Interviewer: The target is a carrier domain-containing protein from Betaproteobacteria: MKNLAKQIIDEAIDEINADQDASGQIDKSSDTPLLSASSNVDSLALVRLLIAVERLVEEKTGKSVVVVDESAFESEQSPFTTVGALERHIETLLA

The starting binder is a nanobody, numbered sequentially along its chain: QVQLQESGGGLVQAGGSLRLSCAASGTDISLSVVGWYRQAPGKERELVAGISDDGNIYYADSVKGRFTISRDNAKNTVYLQMNSLKPEDTAVYYCAVIEFNIEGNGNMYAYWGQGTQVTVSS

Computed backbone of the complex, before any changes:
């Protein structure tokens, strides 16, 4: 079974993809770009994805997390650049 | 610095209408994802409506056909027209402006207003 962070992200992607045409589909691979110059993901779709992640975390764990808020981290590596980066970020929020 | 000022909330009877405004300073909303969110007591915040920098628009299913988001780039202001209001729409409504730093570290920066209360009585 996939870990909980991956399960949440996959479900969030499915929700967003249900409203997207073929050109806007988000691939679930860890290396799929999200917030980067190489991404074809629309900025509003990305915001919607992150909000869906927040909701799904609450639904599955009862824990309230904030993803769409402050992105200032001690490192220069953003948690939003790829699906894999987001997964690692959610794993840290769930720990 | 970015500042967001919401206005237009209040108490209204079910079936009524309100128009929310969010005036922004310190950022250009035409270059950002802007939107309205709401949070009722004991609930997670919900994206109600959003506009991308390209003009794409999203509405939550619960408000489709009743709410209309718009922006006036010349006034740097985003609006939410809320019609056919229901008691279930009762919440604090927040505007948000989300900037993306694709060229830098790939981060995003979210700026939130302080919120405006909308209360819909039966």
């Amino acid at each position: 079974m996939k870990n909980l962070a991956k399960q949440i992200i996959d479900e969030a992607i499915d929700e967003i993809n249900a409203d997207q045409d073929a050109s806007g589909q988000i691939d679930k691979s860890s290396d799929t770009p999200l917030l980067s110059a190489s991404s074809n993901v629309d900025s509003l779709a990305l915001v919607r994805l992150l909000i869906a992640v927040e909701r799904l975390v609450e639904e599955k764990t009862g824990k309230s997390v904030v993803v769409v808020d402050e992105s200032a981290f001690e490192s220069e590596q953003s948690p939003f650049t790829t699906v894999g980066a987001l997964e690692r970020h959610i794993e840290t929020l769930l720990a | 610095q970015v500042q967001l000022q919401e206005s237009g909330g209040g108490l209204v009877q079910a079936g009524g209408s309100l128009r929310l405004s969010c005036a922004a300073s310190g950022t250009d909303i035409s270059l950002s994802v802007v939107g309205w969110y709401r949070q009722a007591p004991g609930k997670e915040r919900e994206l109600v409506a959003g506009i991308s920098d390209d003009g794409n628009i999203y509405y939550a299913d619960s408000v489709k056909g009743r709410f209309t988001i718009s922006r006036d780039n010349a006034k740097n202001t985003v609006y939410l027209q809320m019609n056919s209001l229901k008691p279930e729409d009762t919440a604090v409504y927040y505007c948000a402006v989300i900037e993306f730093n694709i060229e830098g570290n790939g981060n995003m920066y979210a700026y939130w207003g302080q919120g405006t209360q909308v209360t819909v009585s039966s």

Where do they meet?

Designer: The site includes a target helix bearing Ser43, Leu44, Val47 and Arg48, with Asp42 just before it. The nanobody's CDR1 and CDR2 sit here, while CDR3 reaches across to target loops around Leu35 and from Val68 to Thr81. All structures and outcomes here are computed, with nothing measured experimentally. Each mutant is compared with the baseline, the best design so far.

Interviewer: What happens on changing the binder's valine 33 to glutamine, asparagine 107 to histidine and methionine 108 to isoleucine?

Designer: Predicted affinity decreases. In CDR1, Gln33 hydrogen-bonds to target Ser43 but gives up valine's packing with Leu44 and Val47. In CDR3, His107 loses the hydrogen bond to target Ser78, and Ile108 trades target Leu50 and Val68 for Leu35. Lost hydrophobic contact may be the cost.

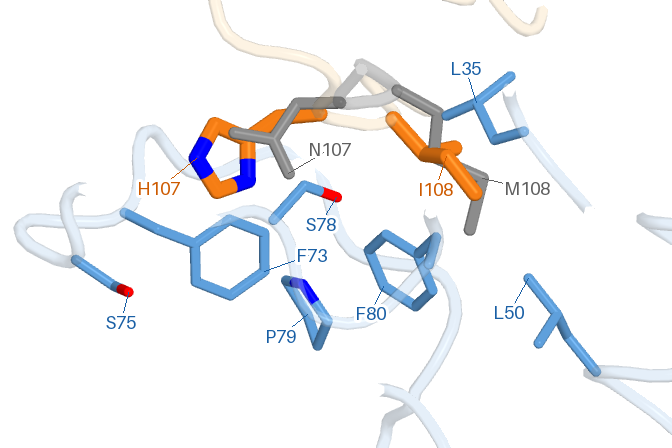
Asparagine 107 to histidine and methionine 108 to isoleucine near target Leu50, Ser78 and Phe80, with old side chains gray, new ones orange and target residues blue. Each close-up shows one of several predicted models, with close polar atoms joined by dashes; the text counts only contacts that most of the models share.

Interviewer: And isoleucine 51 to leucine, tyrosine 58 to leucine and tyrosine 109 to alanine?

Designer: That is a poorer predicted binder. Positions 51 and 109 only graze the target either way. In CDR2, Leu58 keeps target Arg48 but loses Leu44, whereas the tyrosine ring spans both. Binder Ile102 also leaves the target's Leu35 loop.

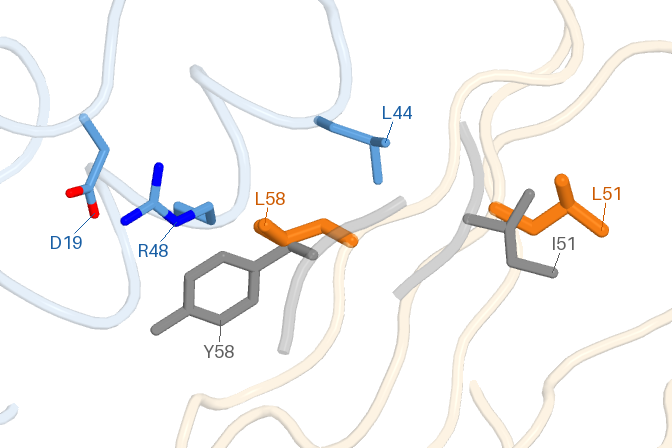
Tyrosine 58 to leucine and isoleucine 51 to leucine, with target Leu44 and Arg48.

Interviewer: How about tyrosine 58 to aspartate, methionine 108 to isoleucine and tyrosine 109 to arginine?

Designer: The calculation disfavors it. Asp58 forms a salt bridge with target Arg48 and Arg109 meets target Glu70, but binder positions 58 and 108 lose target Leu44 and Leu50, respectively. Charge pairing apparently does not repay the missing packing.

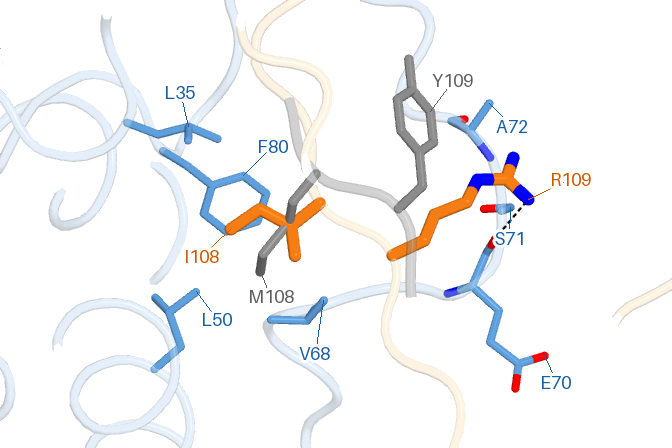
Methionine 108 to isoleucine and tyrosine 109 to arginine, with target Leu50, Glu70 and Phe80.

Interviewer: Serine 52 to proline, glycine 106 to leucine and asparagine 107 to serine?

Designer: These are predicted to be severely damaging, and no reliable complex emerges. In the baseline, Ser52 touches target Leu44, while Gly106 and Asn107 hydrogen-bond to target Ser78. Proline might distort CDR2, but the cause cannot be isolated.

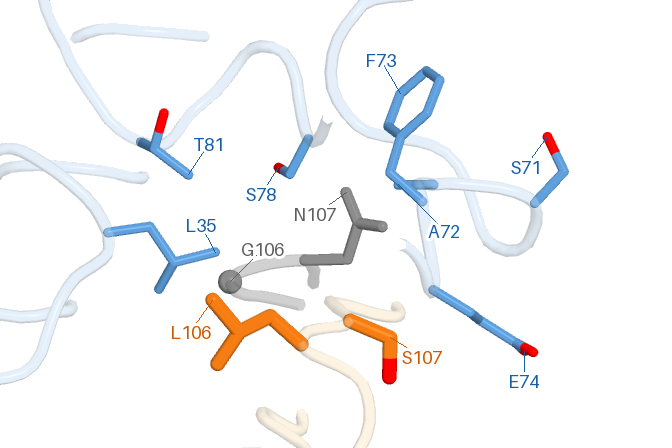
Asparagine 107 to serine and glycine 106 to leucine, with target Ser78 and Thr81.

Interviewer: What of isoleucine 98 to tyrosine, phenylalanine 100 to leucine and glycine 106 to leucine?

Designer: Predicted affinity increases, and this mutant becomes the baseline. Tyr98 keeps target Val47 and extends to Val68. Leu106 retains the backbone hydrogen bond to target Ser78 and adds contact with Thr81. That extra CDR3 coverage plausibly outweighs Leu100 losing target Leu46, which binder Met108 picks up, and Asn107 releasing target Ser78.

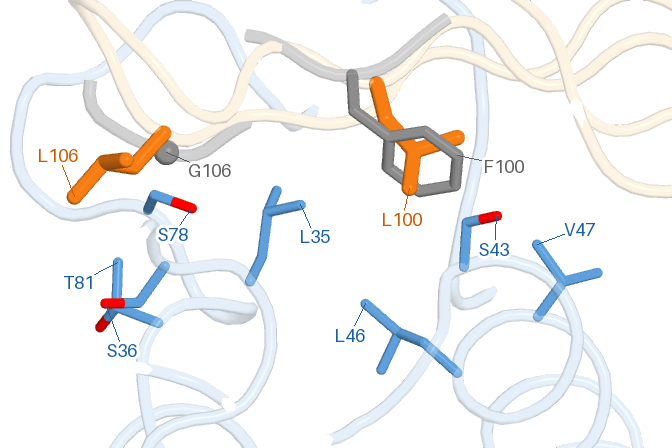
Phenylalanine 100 to leucine and glycine 106 to leucine, with target Leu35, Leu46, Ser78 and Thr81.

Interviewer: From there, tyrosine 98 to methionine and tyrosine 109 to valine?

Designer: The result is a much poorer predicted binder. Val109 gains contact with target Glu70 and Ala72, but Met98 reaches only target Val47, dropping Val68. A broad, rigid ring may be better at bridging those valines.

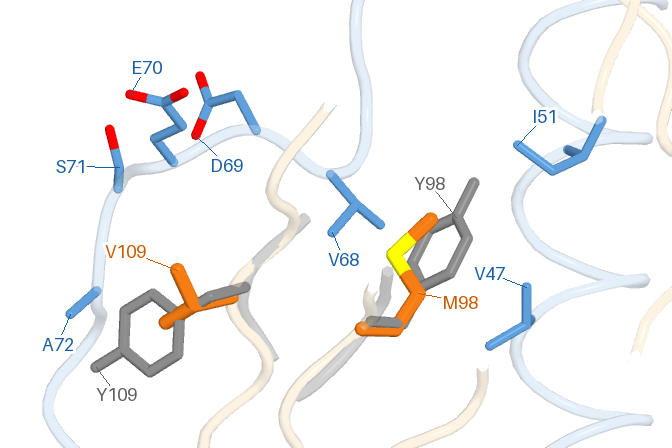
Tyrosine 109 to valine and tyrosine 98 to methionine, with target Val47, Val68, Glu70 and Ala72.

Interviewer: Aspartate 53 to asparagine, with leucine 100 to glycine?

Designer: The pair is disfavored by the calculation. Asn53 preserves the hydrogen bond to target Ser43, so suspicion falls on Gly100, which gives up leucine's packing against target Leu35 and Ser43 and may loosen CDR3. Binder Met108 also slips off target Leu50.

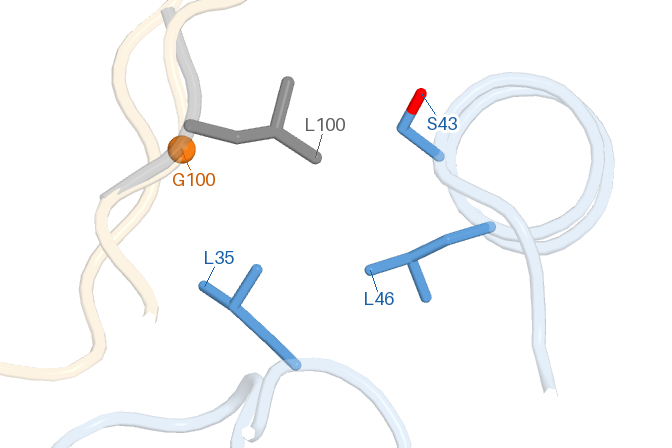
Leucine 100 to glycine, with target Leu35, Ser43 and Leu46.

Interviewer: And tyrosine 98 to leucine with tyrosine 111 to asparagine?

Designer: Predicted affinity decreases sharply, with no dependable placement of the nanobody. The edits remove the rings lying against target Val47 and Val68 and against target Glu70. Either loss could matter.

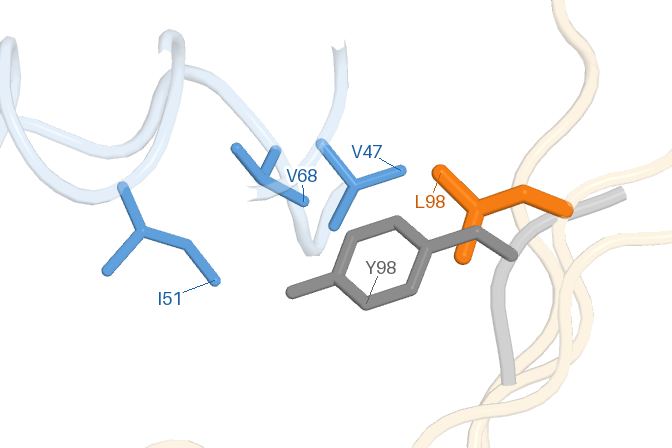
Tyrosine 98 to leucine, with target Val47, Ile51 and Val68.

Interviewer: What about aspartate 53 to glutamate and alanine 110 to leucine?

Designer: They are predicted to be advantageous, and both enter the baseline. Glu53 still hydrogen-bonds to target Ser43. Leu110 loses contact with target Asp69 but offers Val68 a larger nonpolar side chain. Binder Asn56 settles against target Asp42, and binder Met108 reaches target Val47. A snugger overall fit seems likely, though neither edit can claim it alone.

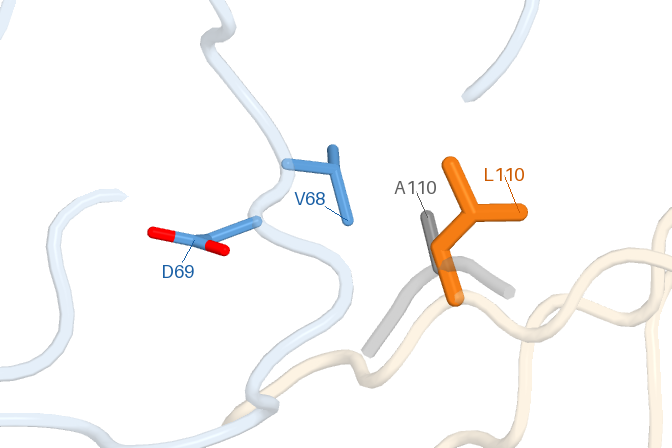
Alanine 110 to leucine, with target Val68 and Asp69.

Interviewer: Tyrosine 58 to threonine and leucine 100 to glycine?

Designer: The calculation strongly disfavors them and finds no trustworthy arrangement. Leu100 only brushes the target in this baseline, whereas Tyr58 covers target Leu44 and Arg48, a span probably beyond threonine. Glycine's flexibility could add to the harm.

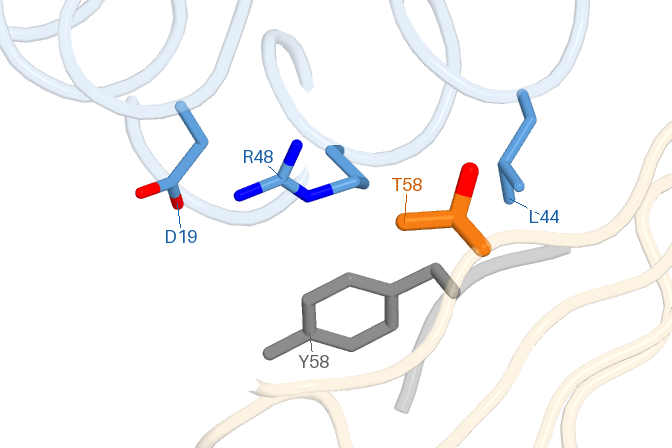
Tyrosine 58 to threonine, with target Asp19, Leu44 and Arg48.

Interviewer: How do aspartate 54 to lysine, asparagine 105 to serine and tyrosine 109 to arginine fare?

Designer: They give a better predicted binder, which takes over as baseline. Lys54 makes no lasting contact, but the edit removes a negative charge beside target Asp42, and binder Ser52 now hydrogen-bonds to that aspartate. Arg109 keeps target Ala72 and adds Glu70, while binder Leu110 gains a backbone hydrogen bond with target Asp69. Ser105 stays peripheral. Better charge matching is a reasonable inference, although Arg109 also appears in an earlier disfavored mutant.

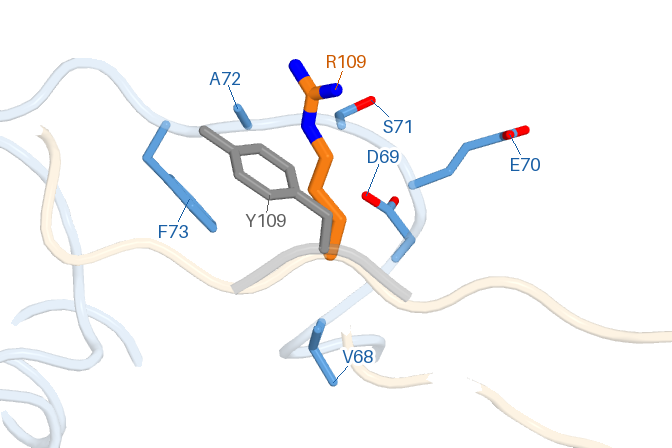
Tyrosine 109 to arginine, with target Asp69, Glu70 and Ala72.

Interviewer: Then leucine 106 to glycine, methionine 108 to isoleucine and arginine 109 to tyrosine?

Designer: This combination is predicted to be damaging. Gly106 keeps its backbone hydrogen bond but loses target Ser36 and Thr81, and Tyr109 leaves target Glu70 and Ala72. Ile108 gains target Leu35 but loses Leu46, Val47 and Leu50, suggesting that a branched side chain lacks methionine's reach toward the helix.

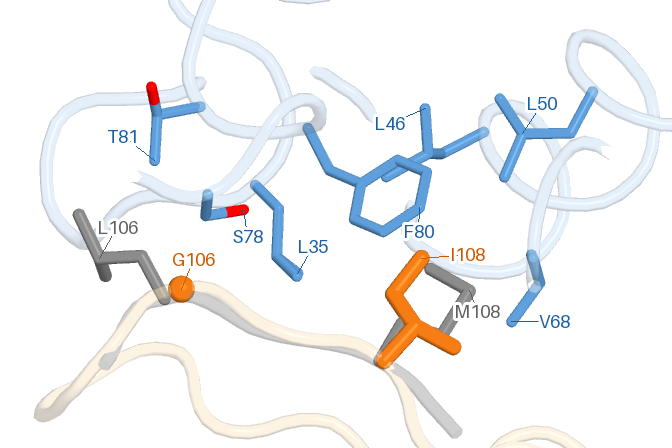
Methionine 108 to isoleucine and leucine 106 to glycine, with target Leu46, Leu50, Ser78 and Thr81.

Interviewer: Tyrosine 98 to leucine, isoleucine 102 to lysine and serine 105 to threonine?

Designer: Predicted affinity falls steeply. Leu98 loses target Val68 and hardly reaches Val47. Lys102 abandons target Leu35, Ser36 and Ala37, an uncharged patch that probably suits isoleucine better. Thr105 remains marginal, and binder hydrogen bonds to the backbone of target Asp69 and Phe73 disappear.

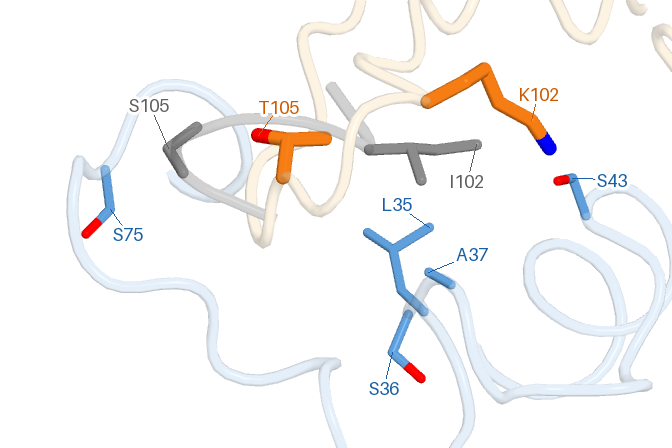
Isoleucine 102 to lysine and serine 105 to threonine, with target Leu35, Ser36, Ala37 and Ser75.

Interviewer: What follows from valine 33 to glycine and glycine 50 to histidine?

Designer: A far poorer predicted binder. Gly33 gives up target Leu44 and Val47, while His50 in CDR2 presses against target Ser43 and Leu44. The nanobody shifts, gaining hydrogen bonds but losing contact between its framework Tyr37 and target Ile51. A gap at one position and new bulk at the other may unseat it.

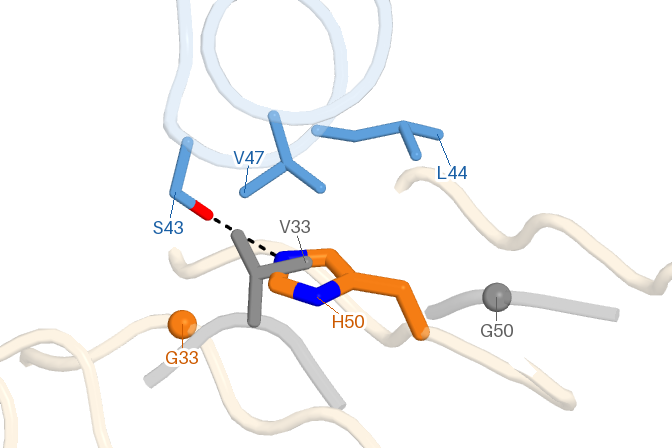
Valine 33 to glycine and glycine 50 to histidine, with target Ser43, Leu44 and Val47.

Interviewer: Glutamate 53 to valine, leucine 100 to tyrosine and leucine 106 to phenylalanine?

Designer: The calculation disfavors this mutant. Tyr100 settles against target Leu35, Ser43 and Leu46, Phe106 adds target Leu35, and Val53 bonds to target Ser43 through the backbone. Binder Ile102 loses target Ala37, perhaps through crowding, but the contacts do not clearly explain the decline.

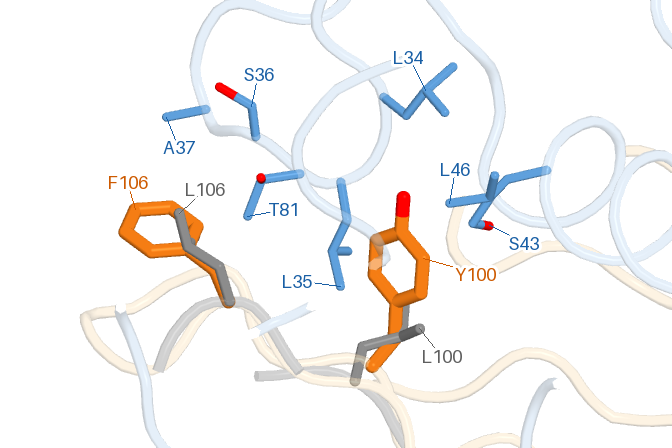
Leucine 106 to phenylalanine and leucine 100 to tyrosine, with target Leu35, Ser43, Leu46 and Thr81.

Interviewer: And glycine 50 to aspartate with isoleucine 102 to threonine?

Designer: Predicted affinity decreases. The smaller Thr102 loses target Ala37. Asp50 puts a charge against target Leu44 and may disturb CDR2, since binder Ser52 and Asn56 lose interactions with target Asp42, and binder Tyr58 leaves target Leu44.

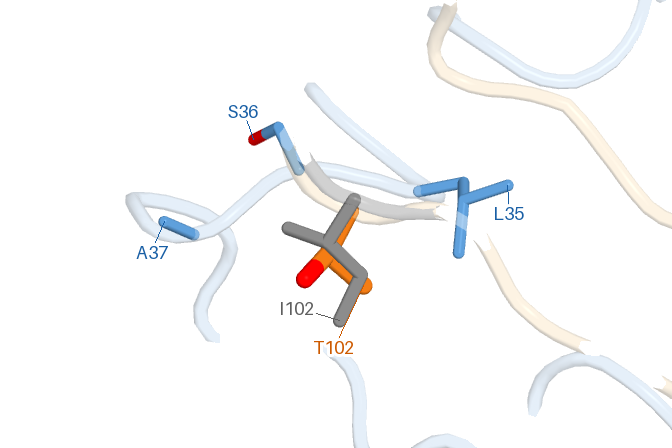
Isoleucine 102 to threonine, with target Leu35, Ser36 and Ala37.

Interviewer: Serine 52 to valine, tyrosine 58 to glutamine and leucine 110 to isoleucine?

Designer: Those are predicted to be highly damaging, leaving no convincing complex. Val52 lacks the hydroxyl that could bond to target Asp42, and Gln58 has no ring to cover target Leu44 and Arg48. Branching at Ile110 might also upset the backbone pairing with target Asp69 and Glu70.

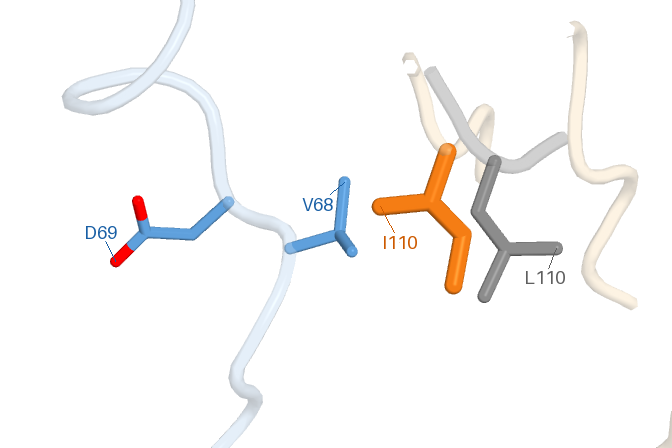
Leucine 110 to isoleucine, with target Val68 and Asp69.

Interviewer: Which design is best overall?

Designer: The baseline carrying Glu53, Lys54, Tyr98, Leu100, Ser105, Leu106, Arg109 and Leu110. It is a far better predicted binder than the start, with a confidently modelled interface: QVQLQESGGGLVQAGGSLRLSCAASGTDISLSVVGWYRQAPGKERELVAGISEKGNIYYADSVKGRFTISRDNAKNTVYLQMNSLKPEDTAVYYCAVYELNIEGSLNMRLYWGQGTQVTVSS

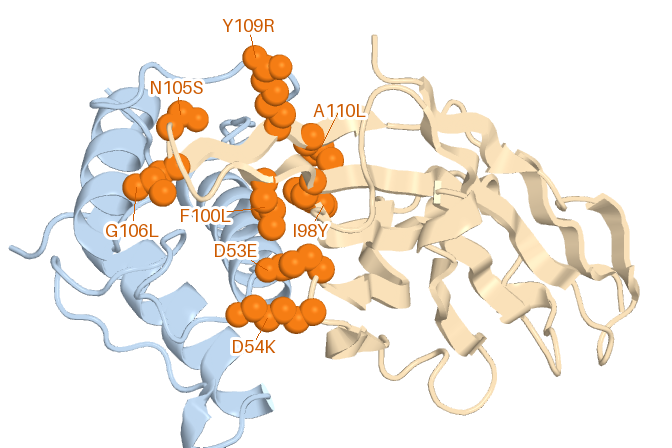
The final complex, with the target pale blue, the binder pale orange and side chains that differ from the start as orange spheres.

Interviewer: So what does this target want from a binder?

Designer: The edits come in groups, so individual preferences are inferences. The predictions favor a hydrophobic center: compact Val33 on target Leu44 and Val47, aromatic Tyr98 bridging target Val47 and Val68, and long, flexible Met108 between the target helix and Phe80. Binder Tyr58 covers target Leu44 and Arg48, while aliphatic Ile102 and Leu106 hold the target loops around Ser36 and Thr81.

Around that center, they favor small polar Ser52 and Asn56 bonding to target Asp42, Glu53 bonding to target Ser43, Arg109 beside target Glu70, and Leu110 lying on target Val68 with its backbone paired to Asp69 and Glu70.

They argue against a negative charge at binder position 54, bulk or charge at 50, glycine at 100, and losing the rings at 58 and 98. Above all, they disfavor trading hydrophobic coverage of the target helix for an extra hydrogen bond or salt bridge.